# Redesigning a Minibinder Interface on a Methanococcus DUF2124 Domain Protein

## The site and the starting design

The target was a DUF2124 domain-containing protein from Methanococcus. Its binding site poses a mixed chemical problem. The centre is greasy, built from leucine, isoleucine, valine, methionine and phenylalanine side chains on helices and strands. Around it run loops rich in serine, threonine, histidine and glycine, where polar groups and exposed backbone need partners. A binder must fill the first region without neglecting the second.

Target sequence: MDFVKSGKCLSFFVEEFKSEIESKNAKKIVYIGSKGVCFSMAQLFGYSIRNTVKNQYFIPDAEIENSVEYELTDIGYRFFGLENKKNLINPDILVIMGGIATAHSKATPDEVNAIIKNLSPKKIIGISICNVFKHNKWLDKIDFDVLVDGTLDPVNLWKK

Starting binder sequence, 88 residues: SGIEESIKFFEELLKKAKDKEARKALKKAIKEQKKYLKELKKAGGDPKEYMKLTFKFVFNLAKIFKDYINKVGGNIDPIVKAAMPYMF

Structure prediction before any mutation:
């Protein structure tokens, strides 16, 4: 993966995420992340792409059965348990959030690769801080197309 | 809830942290997460309030760690390095 650019703070994170989603003309997005703060953070990212993306879903850890759909209304988010798991299939982008790669996470790279195989996403984007995917050896196991990683000052963009 | 699990994880990391600035950052992050849960309960499921509180929460949490990084000059304590990635 090659370095592309740097910026500052969470706002740069959100801007580069939005740019990557929009440049790929993505309509269906699936996030994989930890149940806690990743879910809250995914809402911020999902808000940034609200005008172009039609469908957004979140898989907590590697628990497909607990997936939710995001519905953004004029007055805020609504969330629905996912009754039809077929909606997760063939997303334009799978977003893997770094919280899942921490020592606290119950998900493994092998479980995430099984999800990748089942979903068959067109592109895979990683969002993380402190090089958690590299340090915990996920970069050798997950074939990311794009990685947005930072320490909040700076935030770095990496591409194949 | 997922935030309650995150608080527990950060509290476990706080027990291990020795550095004064790392402990301060972890305590602030725990407090912010607890405040978020309390505010969500008070909002009673109102989608507009939920969204406002959620955005405030993630920006405040990011600011806590940004301020920590600036204060320690980028010399991030290993315990904080274990905590911060869990945000994303």

In the starting model, the binder's helix 3 supplied much of the contact. Its Phe55, Val58 and Phe59 lay against the target's Leu44, while Met51 reached Tyr47, Gly76 and Tyr77. Helix 1 contributed Ile3 and Phe9. Helix 4 and the chain end brought Met84 to Met87 and Phe88, the last set among the target's Leu10, Phe13, Met41, Phe45, Ile129 and Leu152.

Every structure and every binding outcome below was computed, not measured, and should be read as a prediction.

## F9G + F88R

Honestly, the F9G + F88R variant looked like a large step backward in predicted binding, and the starting design remained the current lead. On helix 1, Phe9 had rested against the target's His104; at the chain end, Phe88 had filled the greasy pocket and made a backbone hydrogen bond with Gly98. Neither Gly9 nor Arg88 could be placed with confidence. A charged side chain probably suits that nonpolar pocket poorly, but the two swaps were not separated.

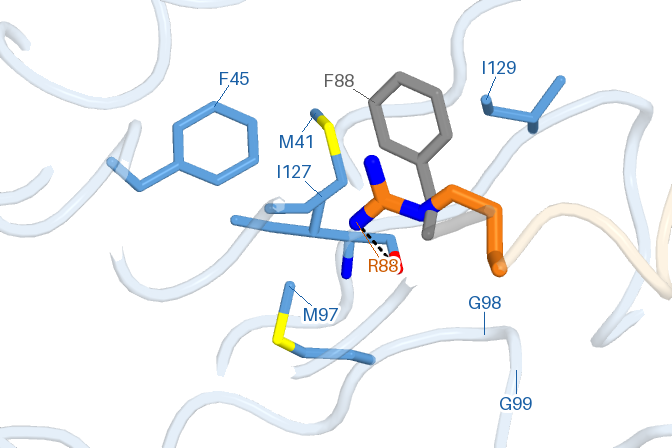
F88R in close-up, with the old side chain in gray, the new one in orange and target residues in blue, including Met41, Phe45, Gly98 and Ile129. In every panel, a dashed line is a polar contact in that particular model; some don't hold up in repeat predictions, and the text doesn't count them.

## A82E + P85A

With A82E + P85A applied, binding to the target was presumably enhanced, and both helix 4 swaps were carried forward. Ala82 had made no steady contact; the Glu82 side chain formed a hydrogen bond to the backbone of the target's Ala103. Ala85 kept what Pro85 had offered, a backbone hydrogen bond with Gly99 and contact with Val132. The new hydrogen bond is a plausible source of the gain, though the pair was only tested together.

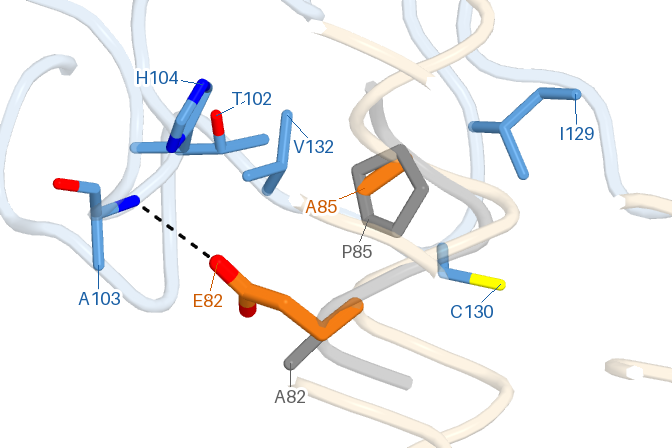
Close-up of P85A and A82E near the target's Thr102, Ala103, His104, Ile129, Cys130 and Val132.

## F55Y + L61M + N70F

Computed F55Y + L61M + N70F against the current lead; the predicted outcome was negative for binding, and the lead stood. All three positions lie on helix 3. Phe55 had touched the target's Gln43, Leu44, Tyr47 and Tyr77, whereas Tyr55 kept only Leu44 and Tyr47. Met61 held Val37 more weakly than Leu61 had, and residue 70 had no steady contact before or after. The thinner contact at 55 and 61 may explain the loss, without showing which swap mattered more.

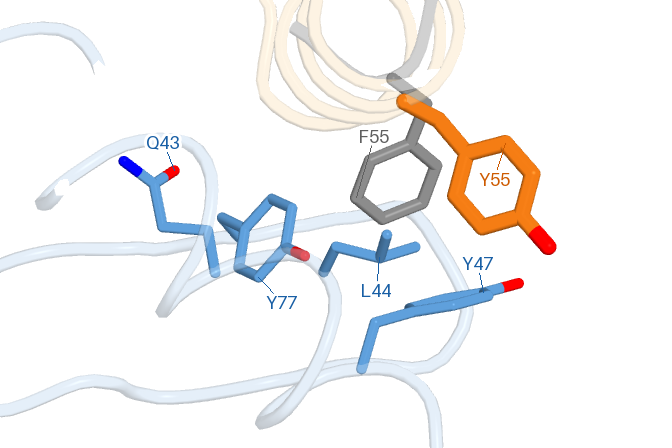
Close-up of F55Y beside the target's Gln43, Leu44, Tyr47 and Tyr77.

## Y50F + F59Y + E82I

Relative to the current lead, predicted binding deteriorated with Y50F + F59Y + E82I, so none was kept. Tyr50 on helix 3 had hydrogen-bonded to the target's Gln43 and lain against Phe79; Phe50 held neither steadily. On helix 4, Ile82 gave up the hydrogen bond to the Ala103 backbone and made only slight contact with Thr102. Tyr59 still met Leu10 and Leu44. The loss of two polar interactions is a reasonable suspect, since neither phenylalanine nor isoleucine has a side chain that can hydrogen-bond.

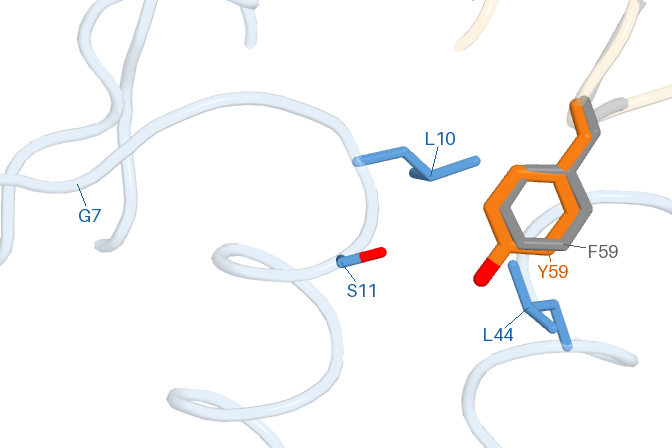
Close-up of F59Y with the target's Gly7, Leu10, Ser11 and Leu44.

## Q33Y + M51L + V58H

For the binder in complex with the target, the Q33Y + M51L + V58H variant was predicted to be strongly affinity-reducing, and the lead was unchanged. Tyr33, on helix 2, met the target's Val37 more firmly than Gln33 had. On helix 3, Leu51 kept Tyr47 and Gly76 but lost Tyr77. His58 gained hydrogen bonds to Ser40 and the Met41 backbone, yet lost Leu44, which Val58 had covered. Those gains evidently did not compensate; a polar ring may sit badly in so greasy a spot, although three swaps share the result.

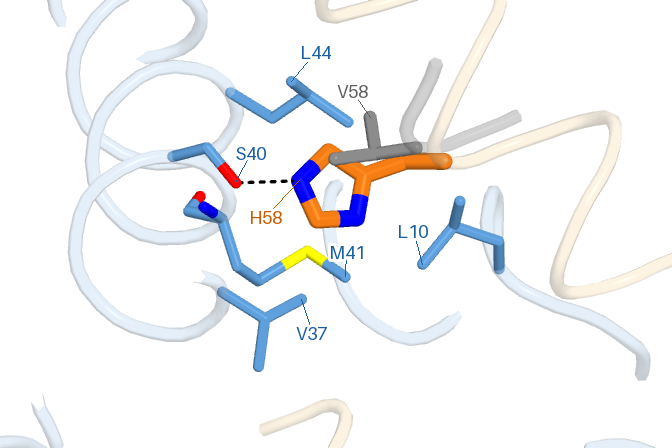
Close-up of V58H among the target's Leu10, Val37, Ser40, Met41 and Leu44.

## Y86D

Honestly, the Y86D variant looked like an improvement in predicted binding, and Asp86 joined the current lead. On helix 4, Tyr86 had lain against the target's Ser34, Thr102 and His104 without hydrogen bonds. The much smaller Asp86 hydrogen-bonded to all three. As a single swap, it can be credited with the gain, probably because a compact acidic group suits this polar rim better than a large ring.

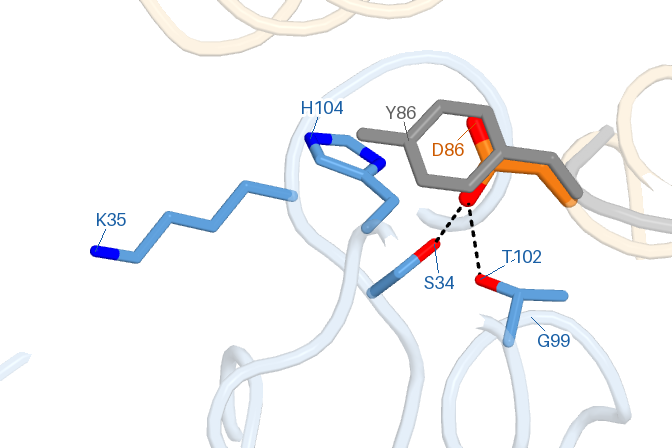
Close-up of Y86D facing the target's Ser34, Lys35, Gly99, Thr102 and His104.

## F88Y

With F88Y applied, binding to the target was presumably reduced, and Phe88 stayed. Tyr88 retained the backbone hydrogen bond with the target's Gly98 and contact with Leu10, Phe13, Met41, Phe45 and Ile129. It lost Ile127, Ser128 and Leu152. The two residues differ only by a hydroxyl group, so the likeliest reason is that this added polar group was poorly accommodated in the pocket.

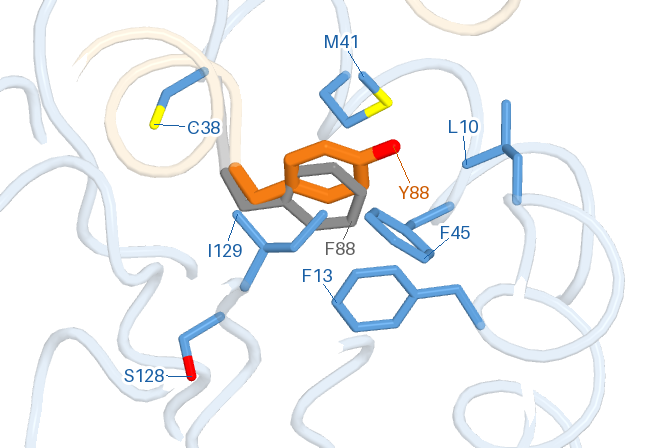
Close-up of F88Y with the target's Leu10, Phe13, Cys38, Met41, Phe45, Ser128 and Ile129.

## Y36H + L61F + K66M

Computed Y36H + L61F + K66M against the current lead; the predicted outcome was negative for binding, and the lead stood. His36, on helix 2, made the same slight contact with the target's Ser40 as Tyr36. On helix 3, Phe61 still met Val37, and Met66 kept Cys9 while adding Leu152. The swapped positions themselves do not explain the decline. Elsewhere, however, the binder's Glu82 lost its contact with Thr102 and its hydrogen bond to Ala103, which may have contributed.

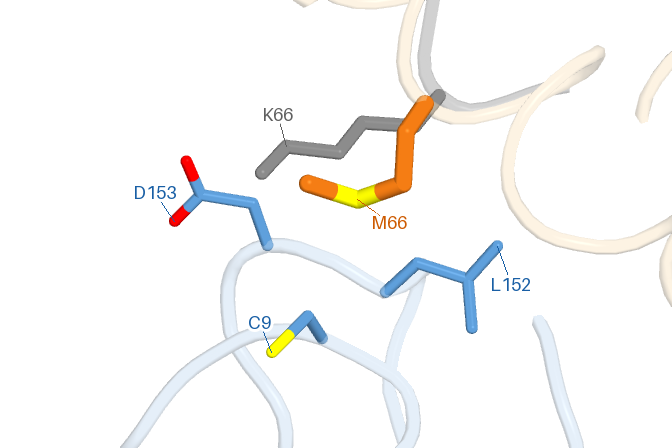
Close-up of K66M near the target's Cys9, Leu152 and Asp153.

## M51F

Relative to the current lead, predicted binding deteriorated with M51F, and Met51 was retained. From helix 3, Met51 had reached the target's Tyr47, Leu72, Gly76 and Tyr77; Phe51 held only Tyr47 and Gly76. The neighbouring Lys48 also lost its backbone hydrogen bond with Ile75, and Asp86 its hydrogen bond to Ser34. A rigid ring probably fits this surface less well than methionine's flexible chain.

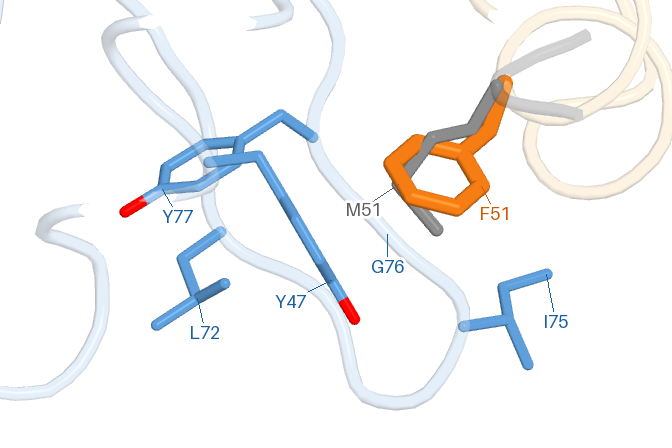
Close-up of M51F with the target's Tyr47, Leu72, Ile75, Gly76 and Tyr77.

## S6L + F57E + V58F

For the binder in complex with the target, the S6L + F57E + V58F variant was predicted to be strongly affinity-reducing, and nothing was carried forward. Leu6, on helix 1, firmed up contact with the target's Val37 and His104. On helix 3, Glu57 lost the contact Phe57 had made with Val37 and Ser40, while Phe58 gained Leu10 but gave up Ser40 and Leu44. Replacing a greasy ring with a charged group is a likely cause, but the larger side chain at 58 cannot be excluded.

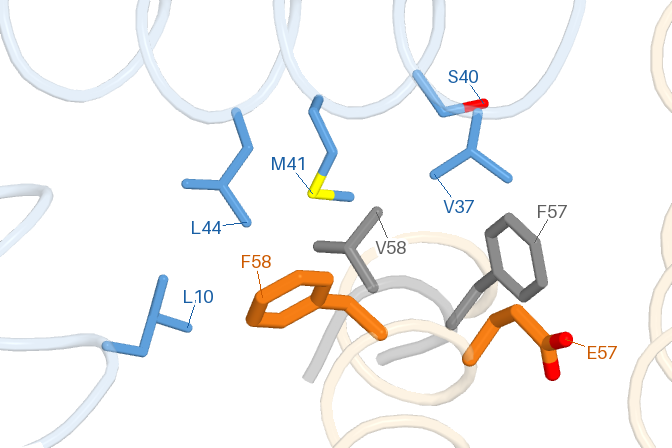
Close-up of V58F and F57E with the target's Leu10, Val37, Ser40, Met41 and Leu44.

## E5Q + A85L

Honestly, the E5Q + A85L variant looked like a step backward in predicted binding, and the lead was unchanged. Gln5, on helix 1, kept a slight contact with the target's Lys35 but not with His104. On helix 4, Leu85 added Thr102 and Ile129 to Val132, yet lost the backbone hydrogen bond with Gly99 that Ala85 had made. The bulkier side chain may have disturbed that close approach, though E5Q was not tested apart.

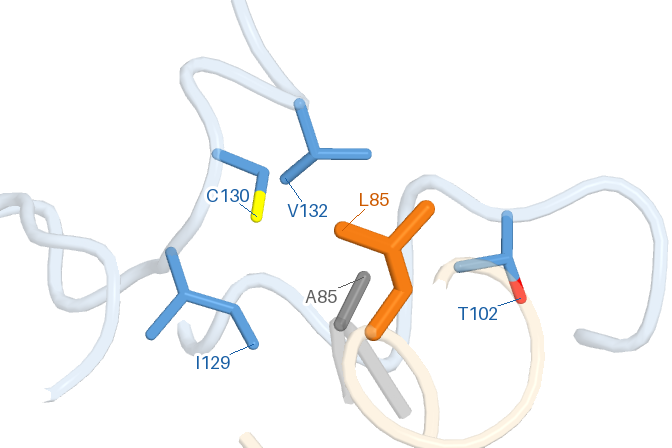
Close-up of A85L beside the target's Thr102, Ile129, Cys130 and Val132.

## D19N + A25V + F88M

With D19N + A25V + F88M applied, binding to the target was presumably enhanced, and all three swaps entered the current lead. Residues 19, in a loop, and 25, on helix 2, had no steady target contact before or after. Met88 kept the backbone hydrogen bond with Gly98 and contact with Phe13, Met41, Phe45, Ile127, Ser128 and Ile129, but lost Leu10 and Leu152. The contacts therefore do not explain the gain, and no single swap can claim it.

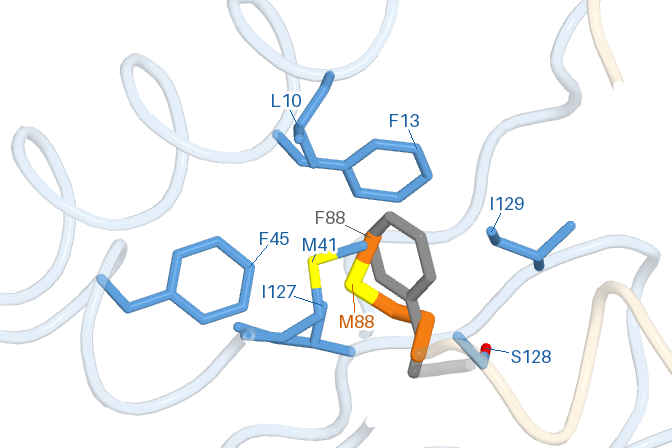
Close-up of F88M with the target's Leu10, Phe13, Met41, Phe45, Ile127, Ser128 and Ile129.

## M87I

Computed M87I against the current lead; the predicted outcome was flat for binding, and Met87 was kept. On helix 4, Met87 had touched the target's Val37, Met41 and Leu152. Ile87 held the first two and exchanged Leu152 for Ile129. One nonpolar side chain replaced another of similar size, which probably accounts for the small effect.

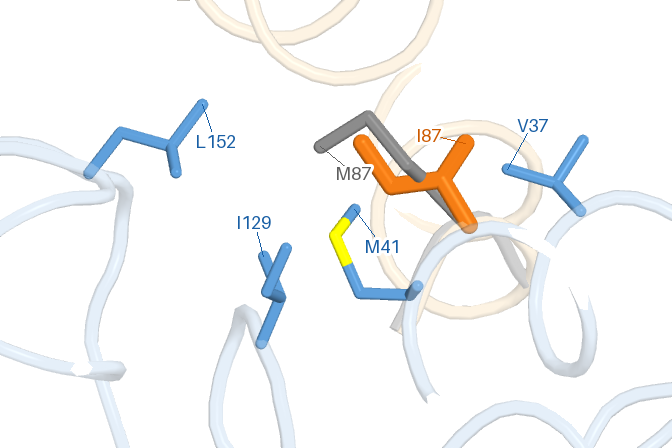
Close-up of M87I with the target's Val37, Met41, Ile129 and Leu152.

## A85R

Relative to the current lead, predicted binding deteriorated with A85R, and Ala85 remained. The Arg85 side chain formed a hydrogen bond to the backbone of the target's Cys130 and reached His135 while still touching Val132. In exchange, the backbone hydrogen bond with Gly99 disappeared, as did those from Glu82 to Ala103 and from Asp86 to Ser34. The long side chain probably cost more than it gained by displacing these interactions.

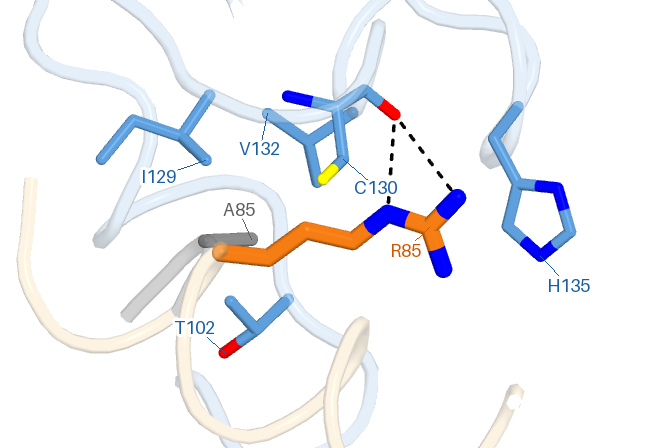
Close-up of A85R with the target's Thr102, Ile129, Cys130, Val132 and His135.

## P47Q + M87Q

For the binder in complex with the target, the P47Q + M87Q variant was predicted to be affinity-reducing, and neither swap was adopted. Gln47, on helix 3, kept the target's Ile75 and Gly76 and added Arg78. On helix 4, Gln87 kept Val37 and gained Ile129 but lost Met41 and Leu152. A polar amide is probably a poor match for the greasy surroundings of position 87, although the pair was not separated.

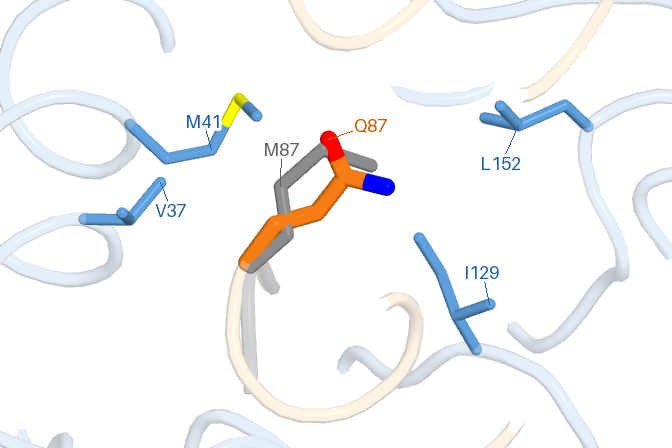
Close-up of M87Q with the target's Val37, Met41, Ile129 and Leu152.

## The overall best design

The best design was the lead left by D19N + A25V + F88M. It also carried A82E, P85A and Y86D, and was predicted to bind far better than the starting design. Whether it binds in reality is unknown.

Final binder sequence: SGIEESIKFFEELLKKAKNKEARKVLKKAIKEQKKYLKELKKAGGDPKEYMKLTFKFVFNLAKIFKDYINKVGGNIDPIVKEAMADMM

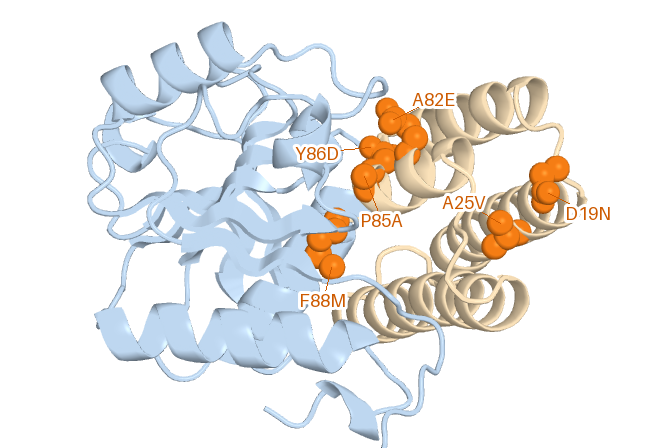
The whole final complex, with the target in pale blue, the binder in pale orange and the side chains that differ from the start as orange spheres.

## What this target wants from a binder

The predictions favor a greasy helix 3 face. Phe55, Phe57, Val58 and Phe59 cover the target's Leu10, Val37 and Leu44 region, and every variant that altered them ranked lower, always with companion swaps. Met51 has firmer support: phenylalanine alone was unfavorable there.

At the chain end, position 88 favors an uncharged, nonpolar side chain. Tyrosine alone was unfavorable, arginine appeared in a much weaker pair, and methionine arrived in a favorable trio. Position 87 tolerates methionine or isoleucine; glutamine is doubtful.

The polar rim asks for something different. Aspartate at 86 is the best-supported choice, facing Ser34, Thr102 and His104. Glutamate at 82 is a reasonable partner for the Ala103 backbone, with its own share of the gain unresolved. Position 85 favors a small residue that preserves the backbone hydrogen bond with Gly99: arginine alone was unfavorable, and leucine fared no better in a pair.

The predictions thus advise against placing charge or extra polarity in the greasy centre, and against bulk where the backbones meet. They also caution that a new hydrogen bond is no guarantee of gain when it costs existing contacts.